# Fitting a minibinder to a DUF2116 zinc-ribbon protein

Greasy side chains gain from being buried, while charged ones give up water reluctantly and need a partner in return. A binder has to reconcile the two at this site on a DUF2116 family Zn-ribbon domain-containing protein from Rikenellaceae, where a helix bearing phenylalanines and a valine lies among strands and aspartate-bearing loops.

The target sequence is: MEEENRYCPNCNGLISGRSDKRFCSDSCRTMYNNRIYRERREEVARIDRILKKNHAIIEKLYAMGERRISFVALFGMGFNFDYMTSLRENPDTGSSFIIGCYDYSYIIGNDGTVVIDRKRTTLL

The starting design, a 92-residue minibinder, is: NEDEDDEKKIDQVIFLLFQFLRFNDESALEELKKTLRGFSKEQVELLQKEFEEIFKGHKDKRAEKAQRVLKALLANPDDGDFEILLKYILEQ

Structure prediction before any mutation:
Amino acid sequence: MEEENRYCPNCNGLISGRSDKRFCSDSCRTMYNNRIYRERREEVARIDRILKKNHAIIEKLYAMGERRISFVALFGMGFNFDYMTSLRENPDTGSSFIIGCYDYSYIIGNDGTVVIDRKRTTLL
Amino acid sequence: NEDEDDEKKIDQVIFLLFQFLRFNDESALEELKKTLRGFSKEQVELLQKEFEEIFKGHKDKRAEKAQRVLKALLANPDDGDFEILLKYILEQ
């Protein structure tokens, strides 16, 4: 009977011994787990930076009094439309979405117009 | 006036291009082909200039793909090889 070879996820060395052994050493297990944890934090931080940049753009536009802006202009300012903090159907149209960026919201119209609004602060 | 009309047409082209790329919206692709078919050489040049201006600050594969798809559309969107080229670009 050919047994499956098991390799340490950290060092790629062959694992021998008990079938429940996942790493060749405690040191390898710790290093592997620390690397996985770091990688996950890095991805969260990357997306957080994108969301923060989006927020800064919308916040500035709103403070300037801009409530309508073209999709192209917003994109040209560096806005990333792939990331948002919330999404829900627009009850008024049924065919568009109210997209959240922290305390702001926006709707992308079929004509490429983006309408920006401030979410109400909801403590309750 | 003619400058505002060109600007609106160019904005529409760019928006439709991103609708297609973001959502695989085939109706956006067909509208894009239709709209570009009516562009003069001057409008094509302005479109390319505006496209480069808009994407100066973007460092992602979507901007690169958008440029390659736009170039393919401007070359010959009705060619039987267009769909093969498009698939190749999108899989990069």
């Amino acid at each position: 009977m050919e047994e499956e070879n098991r390799y340490c996820p950290n060092c790629n060395g062959l694992i021998s011994g008990r079938s429940d052994k996942r790493f060749c050493s405690d040191s390898c297990r710790t290093m592997y787990n620390n690397r996985i944890y770091r990688e996950r934090r890095e991805e969260v931080a990357r997306i957080d930076r994108i969301l923060k940049k989006n927020h800064a753009i919308i916040e500035k536009l709103y403070a300037m009094g801009e409530r309508r802006i073209s999709f192209v202009a917003l994109f040209g300012m560096g806005f990333n439309f792939d990331y948002m903090t919330s999404l829900r159907e627009n009850p008024d149209t049924g065919s568009s979405f109210i997209i959240g960026c922290y305390d702001y919201s926006y709707i992308i119209g079929n004509d490429g117009t983006v309408v920006i609004d401030r979410k109400r602060t909801t403590l309750l | 006036n003619e400058d505002e009309d060109d600007e609106k047409k160019i904005d529409q082209v760019i928006f439709l291009l991103f609708q297609f790329l973001r959502f695989n919206d085939e109706s956006a692709l067909e509208e894009l082909k239709k709209t570009l078919r009516g562009f003069s050489k001057e409008q094509v040049e302005l479109l390319q200039k505006e496209f480069e201006e808009i994407f100066k600050g973007h460092k992602d594969k979507r901007a690169e793909k958008a440029q390659r798809v736009l170039k393919a559309l401007l070359a010959n969107p009705d060619d039987g090889d267009f769909e093969i080229l498009l698939k190749y670009i999108l899989e990069q």

All structures and binding effects here are computed rather than measured, and they may be mistaken. Each candidate is made from the best design so far, the incumbent, and compared with it. The starting design has no convincing modelled position on the target.

## 1. Phe18Ile

Phe18Ile, in the binder's first helix, makes a far better predicted binder. The design now settles onto the site, with Ile18 against the target's Phe71 and Phe75. A compact, branched side chain probably fits beside these rings more easily than another ring does. This candidate becomes the incumbent.

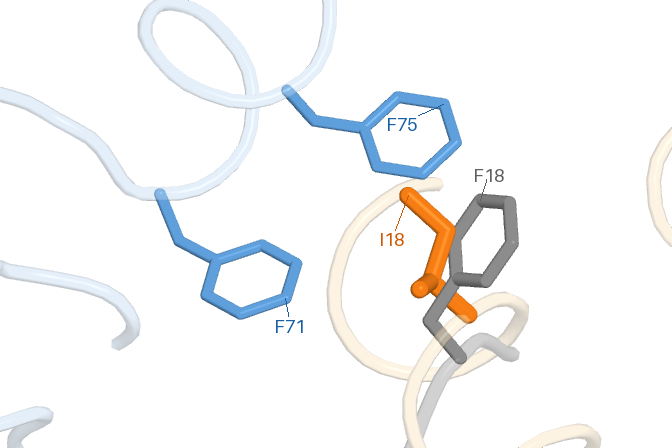
Phe18Ile beside target Phe71 and Phe75, with the old side chain in gray, the new one in orange and target residues in blue. Only one of the repeated predictions is pictured each time, with dashes for its possible hydrogen bonds; a bond that most other predictions lack is treated as absent in the text.

## 2. Ile14Leu, Glu50Tyr and His58Lys

With Ile14Leu, Glu50Tyr and His58Lys together, computed binding goes up. Leu14 rests on target Val72 as isoleucine did, and position 50, in helix 3, makes no lasting contact in either form. In a binder loop, Lys58 keeps histidine's packing on target Phe75 but lacks its hydrogen bond to that residue's backbone. The binder's Phe15 also gains contact with target Asp111. No single substitution can claim the credit, and all three carry forward.

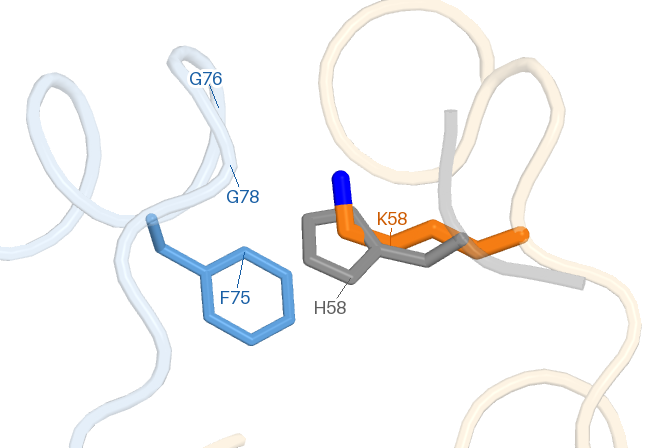
His58Lys with target Phe75, Gly76 and Gly78.

## 3. Ile54Val, Arg62Thr and Leu74Val

The combination of Ile54Val, Arg62Thr and Leu74Val is computed to be strongly unfavorable. Val54, in helix 3, still touches target Val72 and Phe75 but no longer Gly76. In helix 4, Thr62 cannot replace arginine's salt bridge to target Asp82, while position 74 stays out of contact.

Helix 1 loosens too: Phe15 leaves target Ile108, Gln19 leaves target Phe71, and Arg22 loses its hydrogen bond to the backbone of target Phe81. The missing salt bridge is a plausible culprit, though it is not isolated here. The incumbent stays.

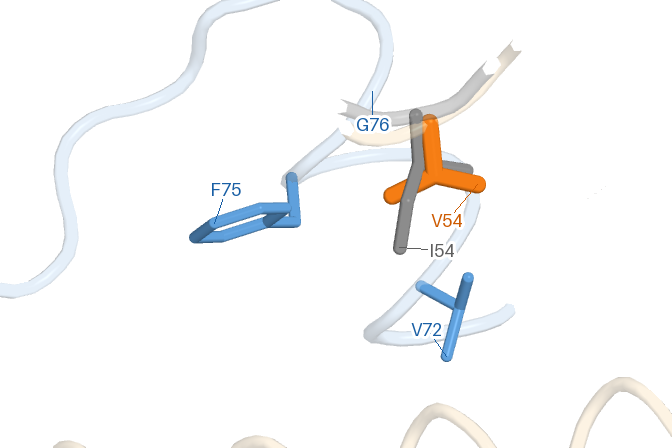
Ile54Val with target Val72, Phe75 and Gly76.

## 4. Ile54Trp

Ile54Trp leaves the design much less likely to bind, by the model. Isoleucine sits against the target's Val72, Phe75 and Gly76, whereas the tryptophan version finds no reliable placement. The indole is probably too bulky for a spot so close to the target helix, and it is dropped.

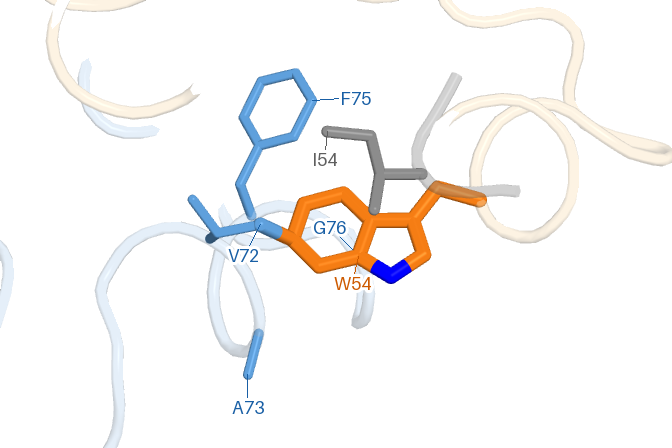
Ile54Trp with target Val72, Ala73, Phe75 and Gly76.

## 5. Leu47Phe

Computed binding goes down sharply with Leu47Phe. Neither side chain at this helix 3 position holds a contact with the target, yet the same helix 1 contacts vanish as in candidate 3. The larger ring may disturb the binder's own packing and shift its binding face. The incumbent keeps Leu47.

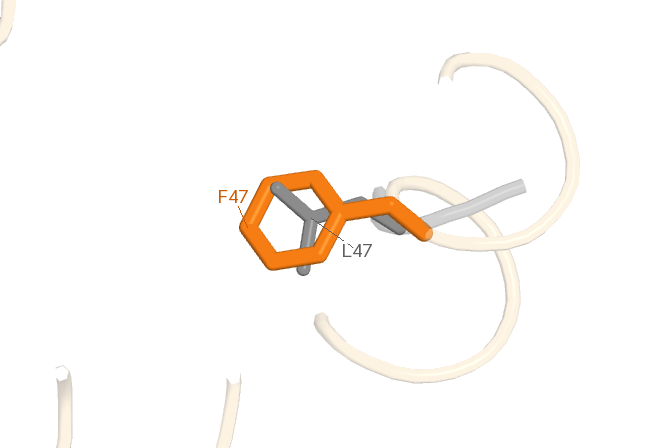
Leu47Phe, with no target residue close enough to be drawn.

## 6. Gln12Leu, Asp25Ser and Leu46Phe

Gln12Leu, Asp25Ser and Leu46Phe yield a much poorer predicted binder. Leu12, in helix 1, reaches target Asp111, which glutamine did not, while loop position 25 and helix 3 position 46 remain off the interface. The binder's Lys58 gains a hydrogen bond to the backbone of target Gly76, but both it and Ile54 come away from target Phe75. Uncovering that ring may cost more than the new contacts repay. The set is discarded.

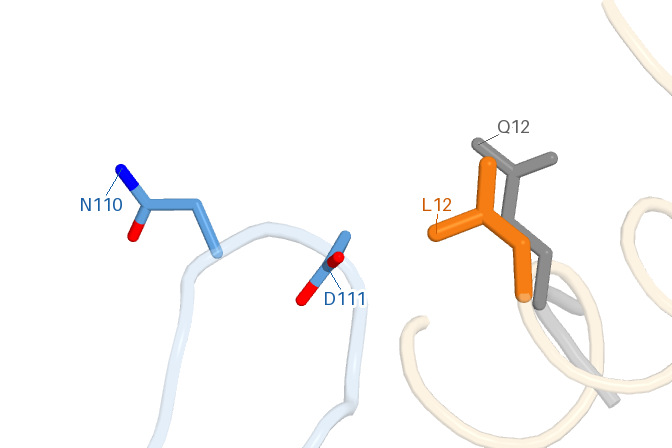
Gln12Leu with target Asn110 and Asp111.

## 7. Asp11Thr

On its own, Asp11Thr is computed to be highly unfavorable. Asp11, in helix 1, hydrogen-bonds to target Ser70 and lies against Val72; with threonine, the model cannot place the binder with confidence. Ser70 sits just before the target helix begins, a setting that often suits a carboxylate. Threonine's neutral hydroxyl appears to be a poor stand-in, so aspartate stays.

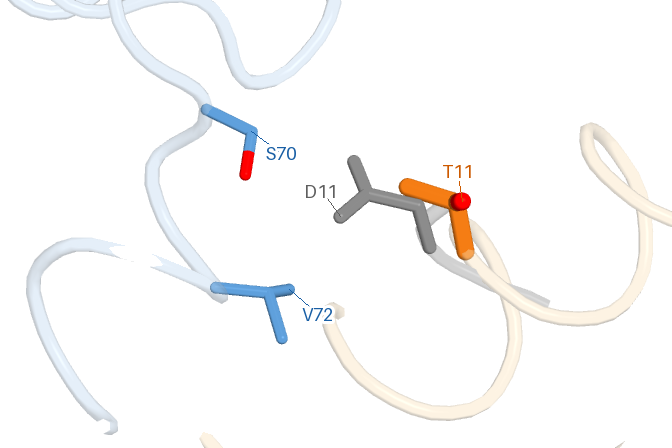
Asp11Thr with target Ser70 and Val72.

## 8. Gln12Leu and Ile54Val

Pairing Gln12Leu with Ile54Val makes the design more likely to bind, by the model. Leu12 again meets target Asp111, and Val54 keeps target Val72 and Phe75 while giving up Gly76. Leucine may extend the buried edge of the interface, and valine may fit a tight space more comfortably, but their shares cannot be separated.

Both appeared earlier in losing combinations, which suggests that their companions caused those losses. This pair becomes part of the incumbent, in whose model Lys58 also hydrogen-bonds to the backbone of target Phe75.

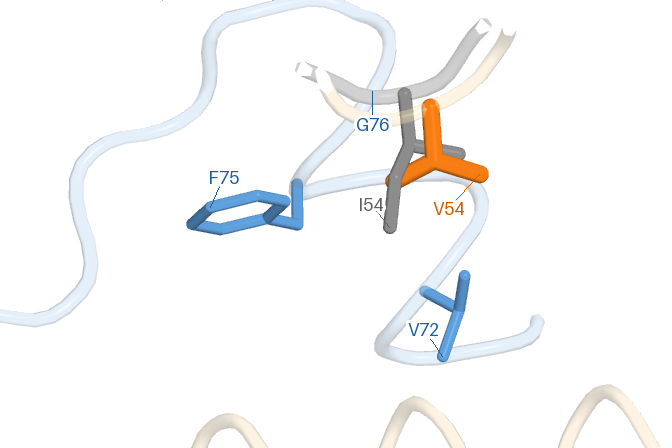
Ile54Val with target Val72, Phe75 and Gly76.

## 9. Asp11Glu and Arg62Val

Asp11Glu with Arg62Val gives a poorer predicted binder. Glu11 keeps the negative charge but only grazes target Ser70 and Val72, and Val62 offers nothing to target Asp82. Two polar anchors weaken at once, so either could be responsible. Neither substitution is kept.

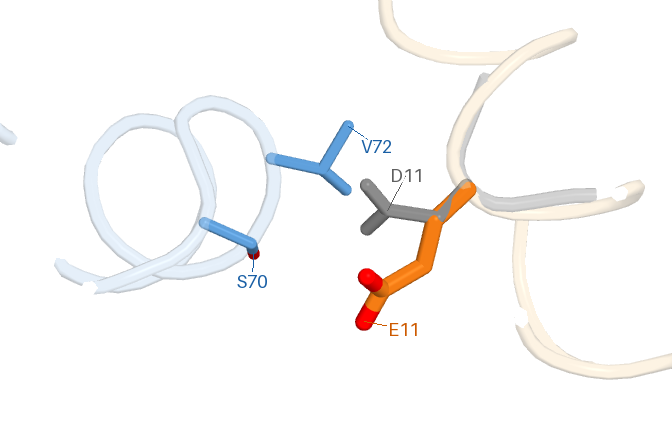
Asp11Glu with target Ser70 and Val72.

## 10. Ile18Gln and Arg22Lys

After Ile18Gln and Arg22Lys, computed binding goes down steeply, and no dependable complex emerges. Glutamine puts a polar amide where isoleucine met the target's Phe71 and Phe75. Arg22 had packed on target Phe81, hydrogen-bonded to its backbone and formed a salt bridge with Asp82. Lysine retains the charge but lacks the broad guanidinium group that can serve several partners. Either change could undo the fit, and the incumbent stands.

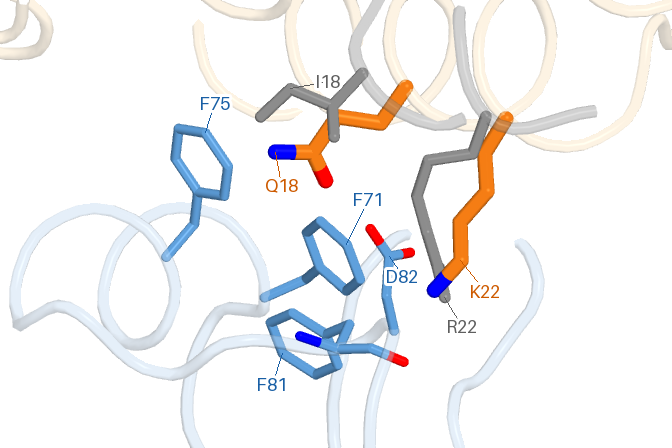
Arg22Lys and Ile18Gln laid onto the earlier design's pose, with target Phe71, Phe75, Phe81 and Asp82.

## 11. Gln19Glu and Val54Ile

By the model, Gln19Glu plus Val54Ile is far less likely to bind. Gln19, in helix 1, leans on target Phe71, and glutamate loses that contact, perhaps because a charged group prefers water to an aromatic face. Ile54 touches target Val72 and Phe75 just as valine does, so the contacts do not reveal whether its extra carbon adds to the loss. Both are set aside.

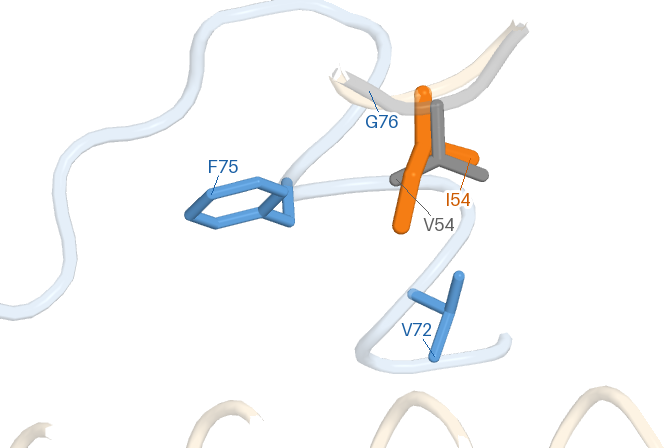
Val54Ile with target Val72, Phe75 and Gly76.

## 12. Arg22Tyr

The single substitution Arg22Tyr is computed to be unfavorable. Tyrosine packs on target Phe75, abandoning arginine's links to Phe81 and Asp82. The binder's Phe23 picks up target Phe71 and Phe81, while Phe15 loses target Ile108 and Gln19 loses target Phe71. The new aromatic packing apparently falls short of repaying these losses, so Arg22 remains.

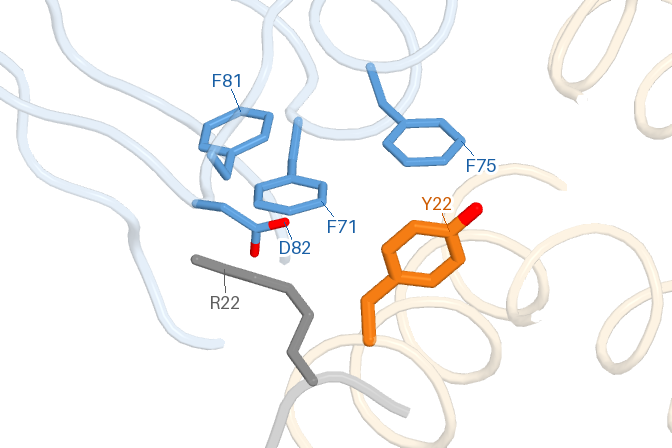
Arg22Tyr with target Phe71, Phe75, Phe81 and Asp82.

## 13. Arg62Ala

Trimming helix 4 with Arg62Ala produces a far poorer predicted binder. The salt bridge to target Asp82 disappears, and so do the contacts of binder Phe15 with target Asn110, Gln19 with target Phe71, and Arg22 with the target's Phe81 backbone. With no other substitution involved, this is the clearest sign that Arg62 helps hold the wider interface in register. The incumbent keeps it.

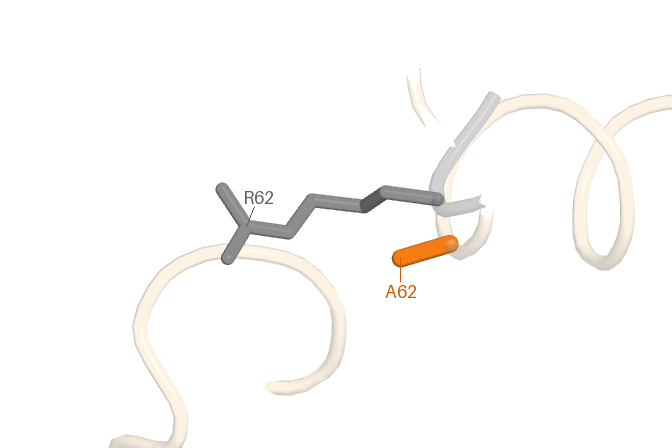
Arg62Ala, with the old binder laid onto the new pose and no target residue close enough to be drawn.

## 14. Asp11Glu and Ile18Tyr

Computed binding goes down a long way with Asp11Glu and Ile18Tyr. This time Glu11 preserves the hydrogen bond to target Ser70 and the packing on Val72. Tyr18, however, touches target Phe71 without Phe75. Binder Gln19 also slips off target Phe71, and Lys58 loses its hydrogen bond to the target backbone. Suspicion falls on the ring at 18, echoing the starting phenylalanine, though the pair cannot prove it. Neither change is retained.

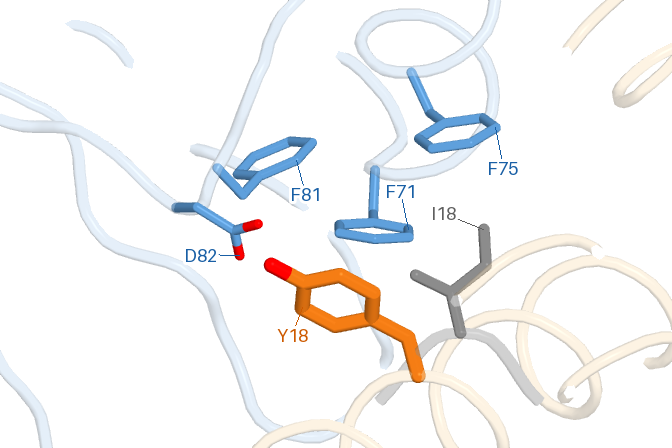
Ile18Tyr with target Phe71, Phe75, Phe81 and Asp82.

## 15. Gln19Glu, Lys41Asp and Arg62Thr

Together, Gln19Glu, Lys41Asp and Arg62Thr make binding less likely, by the model. Glu19 only brushes target Phe71, Thr62 forfeits the salt bridge to target Asp82, and position 41 in helix 3 stays clear of the target. Each substitution makes the binder more negative, which may not suit a site with aspartates. The drop is milder than for Arg62Ala alone, and the contacts do not explain why. The incumbent is unchanged.

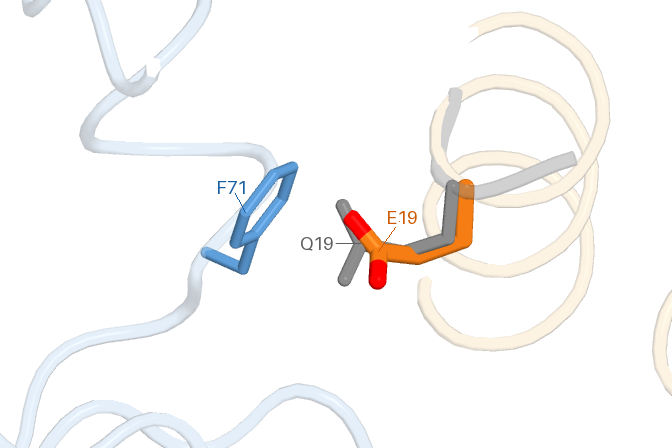
Gln19Glu with target Phe71.

## 16. Asp11Pro, Tyr50His and Arg62Val

Asp11Pro, Tyr50His and Arg62Val are computed to be very unfavorable as a group, leaving the binder without a credible position. Proline has no side-chain acceptor for target Ser70 and may distort helix 1, while valine cannot pair with target Asp82. Tyr50 had no stable target contact to lose. Removing both polar anchors is a likely explanation, and nothing carries forward.

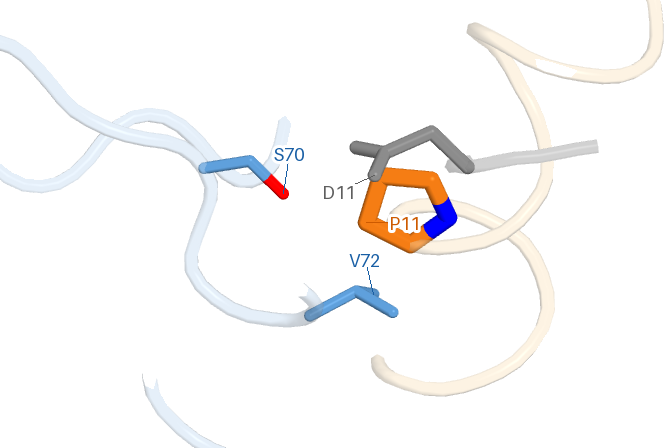
Asp11Pro laid onto the earlier design's pose, with target Ser70 and Val72.

## 17. Leu14Phe and Lys58His

With Leu14Phe and Lys58His, the design is a much poorer predicted binder. Phe14 reaches beyond target Val72 to Phe71 and Phe75, but His58 hardly meets target Phe75, where lysine both packed and hydrogen-bonded. Binder Asp11 loses its bond to target Ser70, and Gln19 leaves target Phe71. Histidine held Phe75 in an earlier incumbent, so the new ring may be wedging its neighbors away, although it is not tested alone. The incumbent holds.

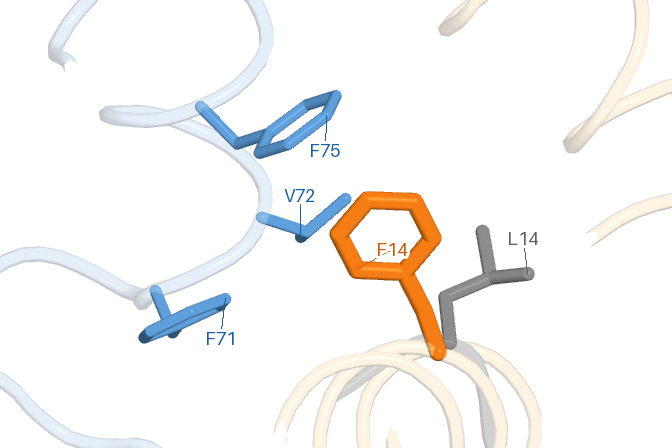
Leu14Phe with target Phe71, Val72 and Phe75.

## What this target wants

The best design is candidate 8, which carries Gln12Leu, Ile14Leu, Phe18Ile, Glu50Tyr, Ile54Val and His58Lys. It is a far better predicted binder than the start, with a confidently modelled interface.

Its sequence is: NEDEDDEKKIDLVLFLLIQFLRFNDESALEELKKTLRGFSKEQVELLQKYFEEVFKGKKDKRAEKAQRVLKALLANPDDGDFEILLKYILEQ

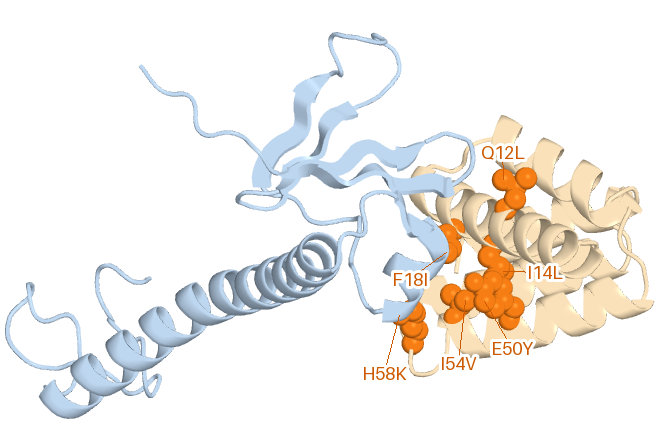
The final complex, with the target in pale blue, the binder in pale orange and side chains that differ from the start as orange spheres.

The predictions favor modest aliphatic side chains against the target's Phe71, Val72 and Phe75: Leu14, Val54 and, with the most direct evidence, Ile18. Binder Phe15 spans target Phe71, Ile108 and the Asn110 to Gly112 loop, and binder Phe55 covers target Phe75, though neither was varied. Leu12 adds packing on target Asp111.

Around this core, the model favors Asp11 for target Ser70, neutral Gln19 against target Phe71, and Lys58 along target Phe75 and its backbone. It prefers arginine at both 22 and 62, where the two converge on target Asp82 and Arg22 also grips target Phe81.

The predictions argue against large rings at 18 and 54, and probably at 14, and against giving up Asp11 or either arginine. Glutamate at 19 appears only in losing combinations. Added bulk away from the interface, as at 47, also calls for caution, since computed binding can go down through a residue that never touches the target.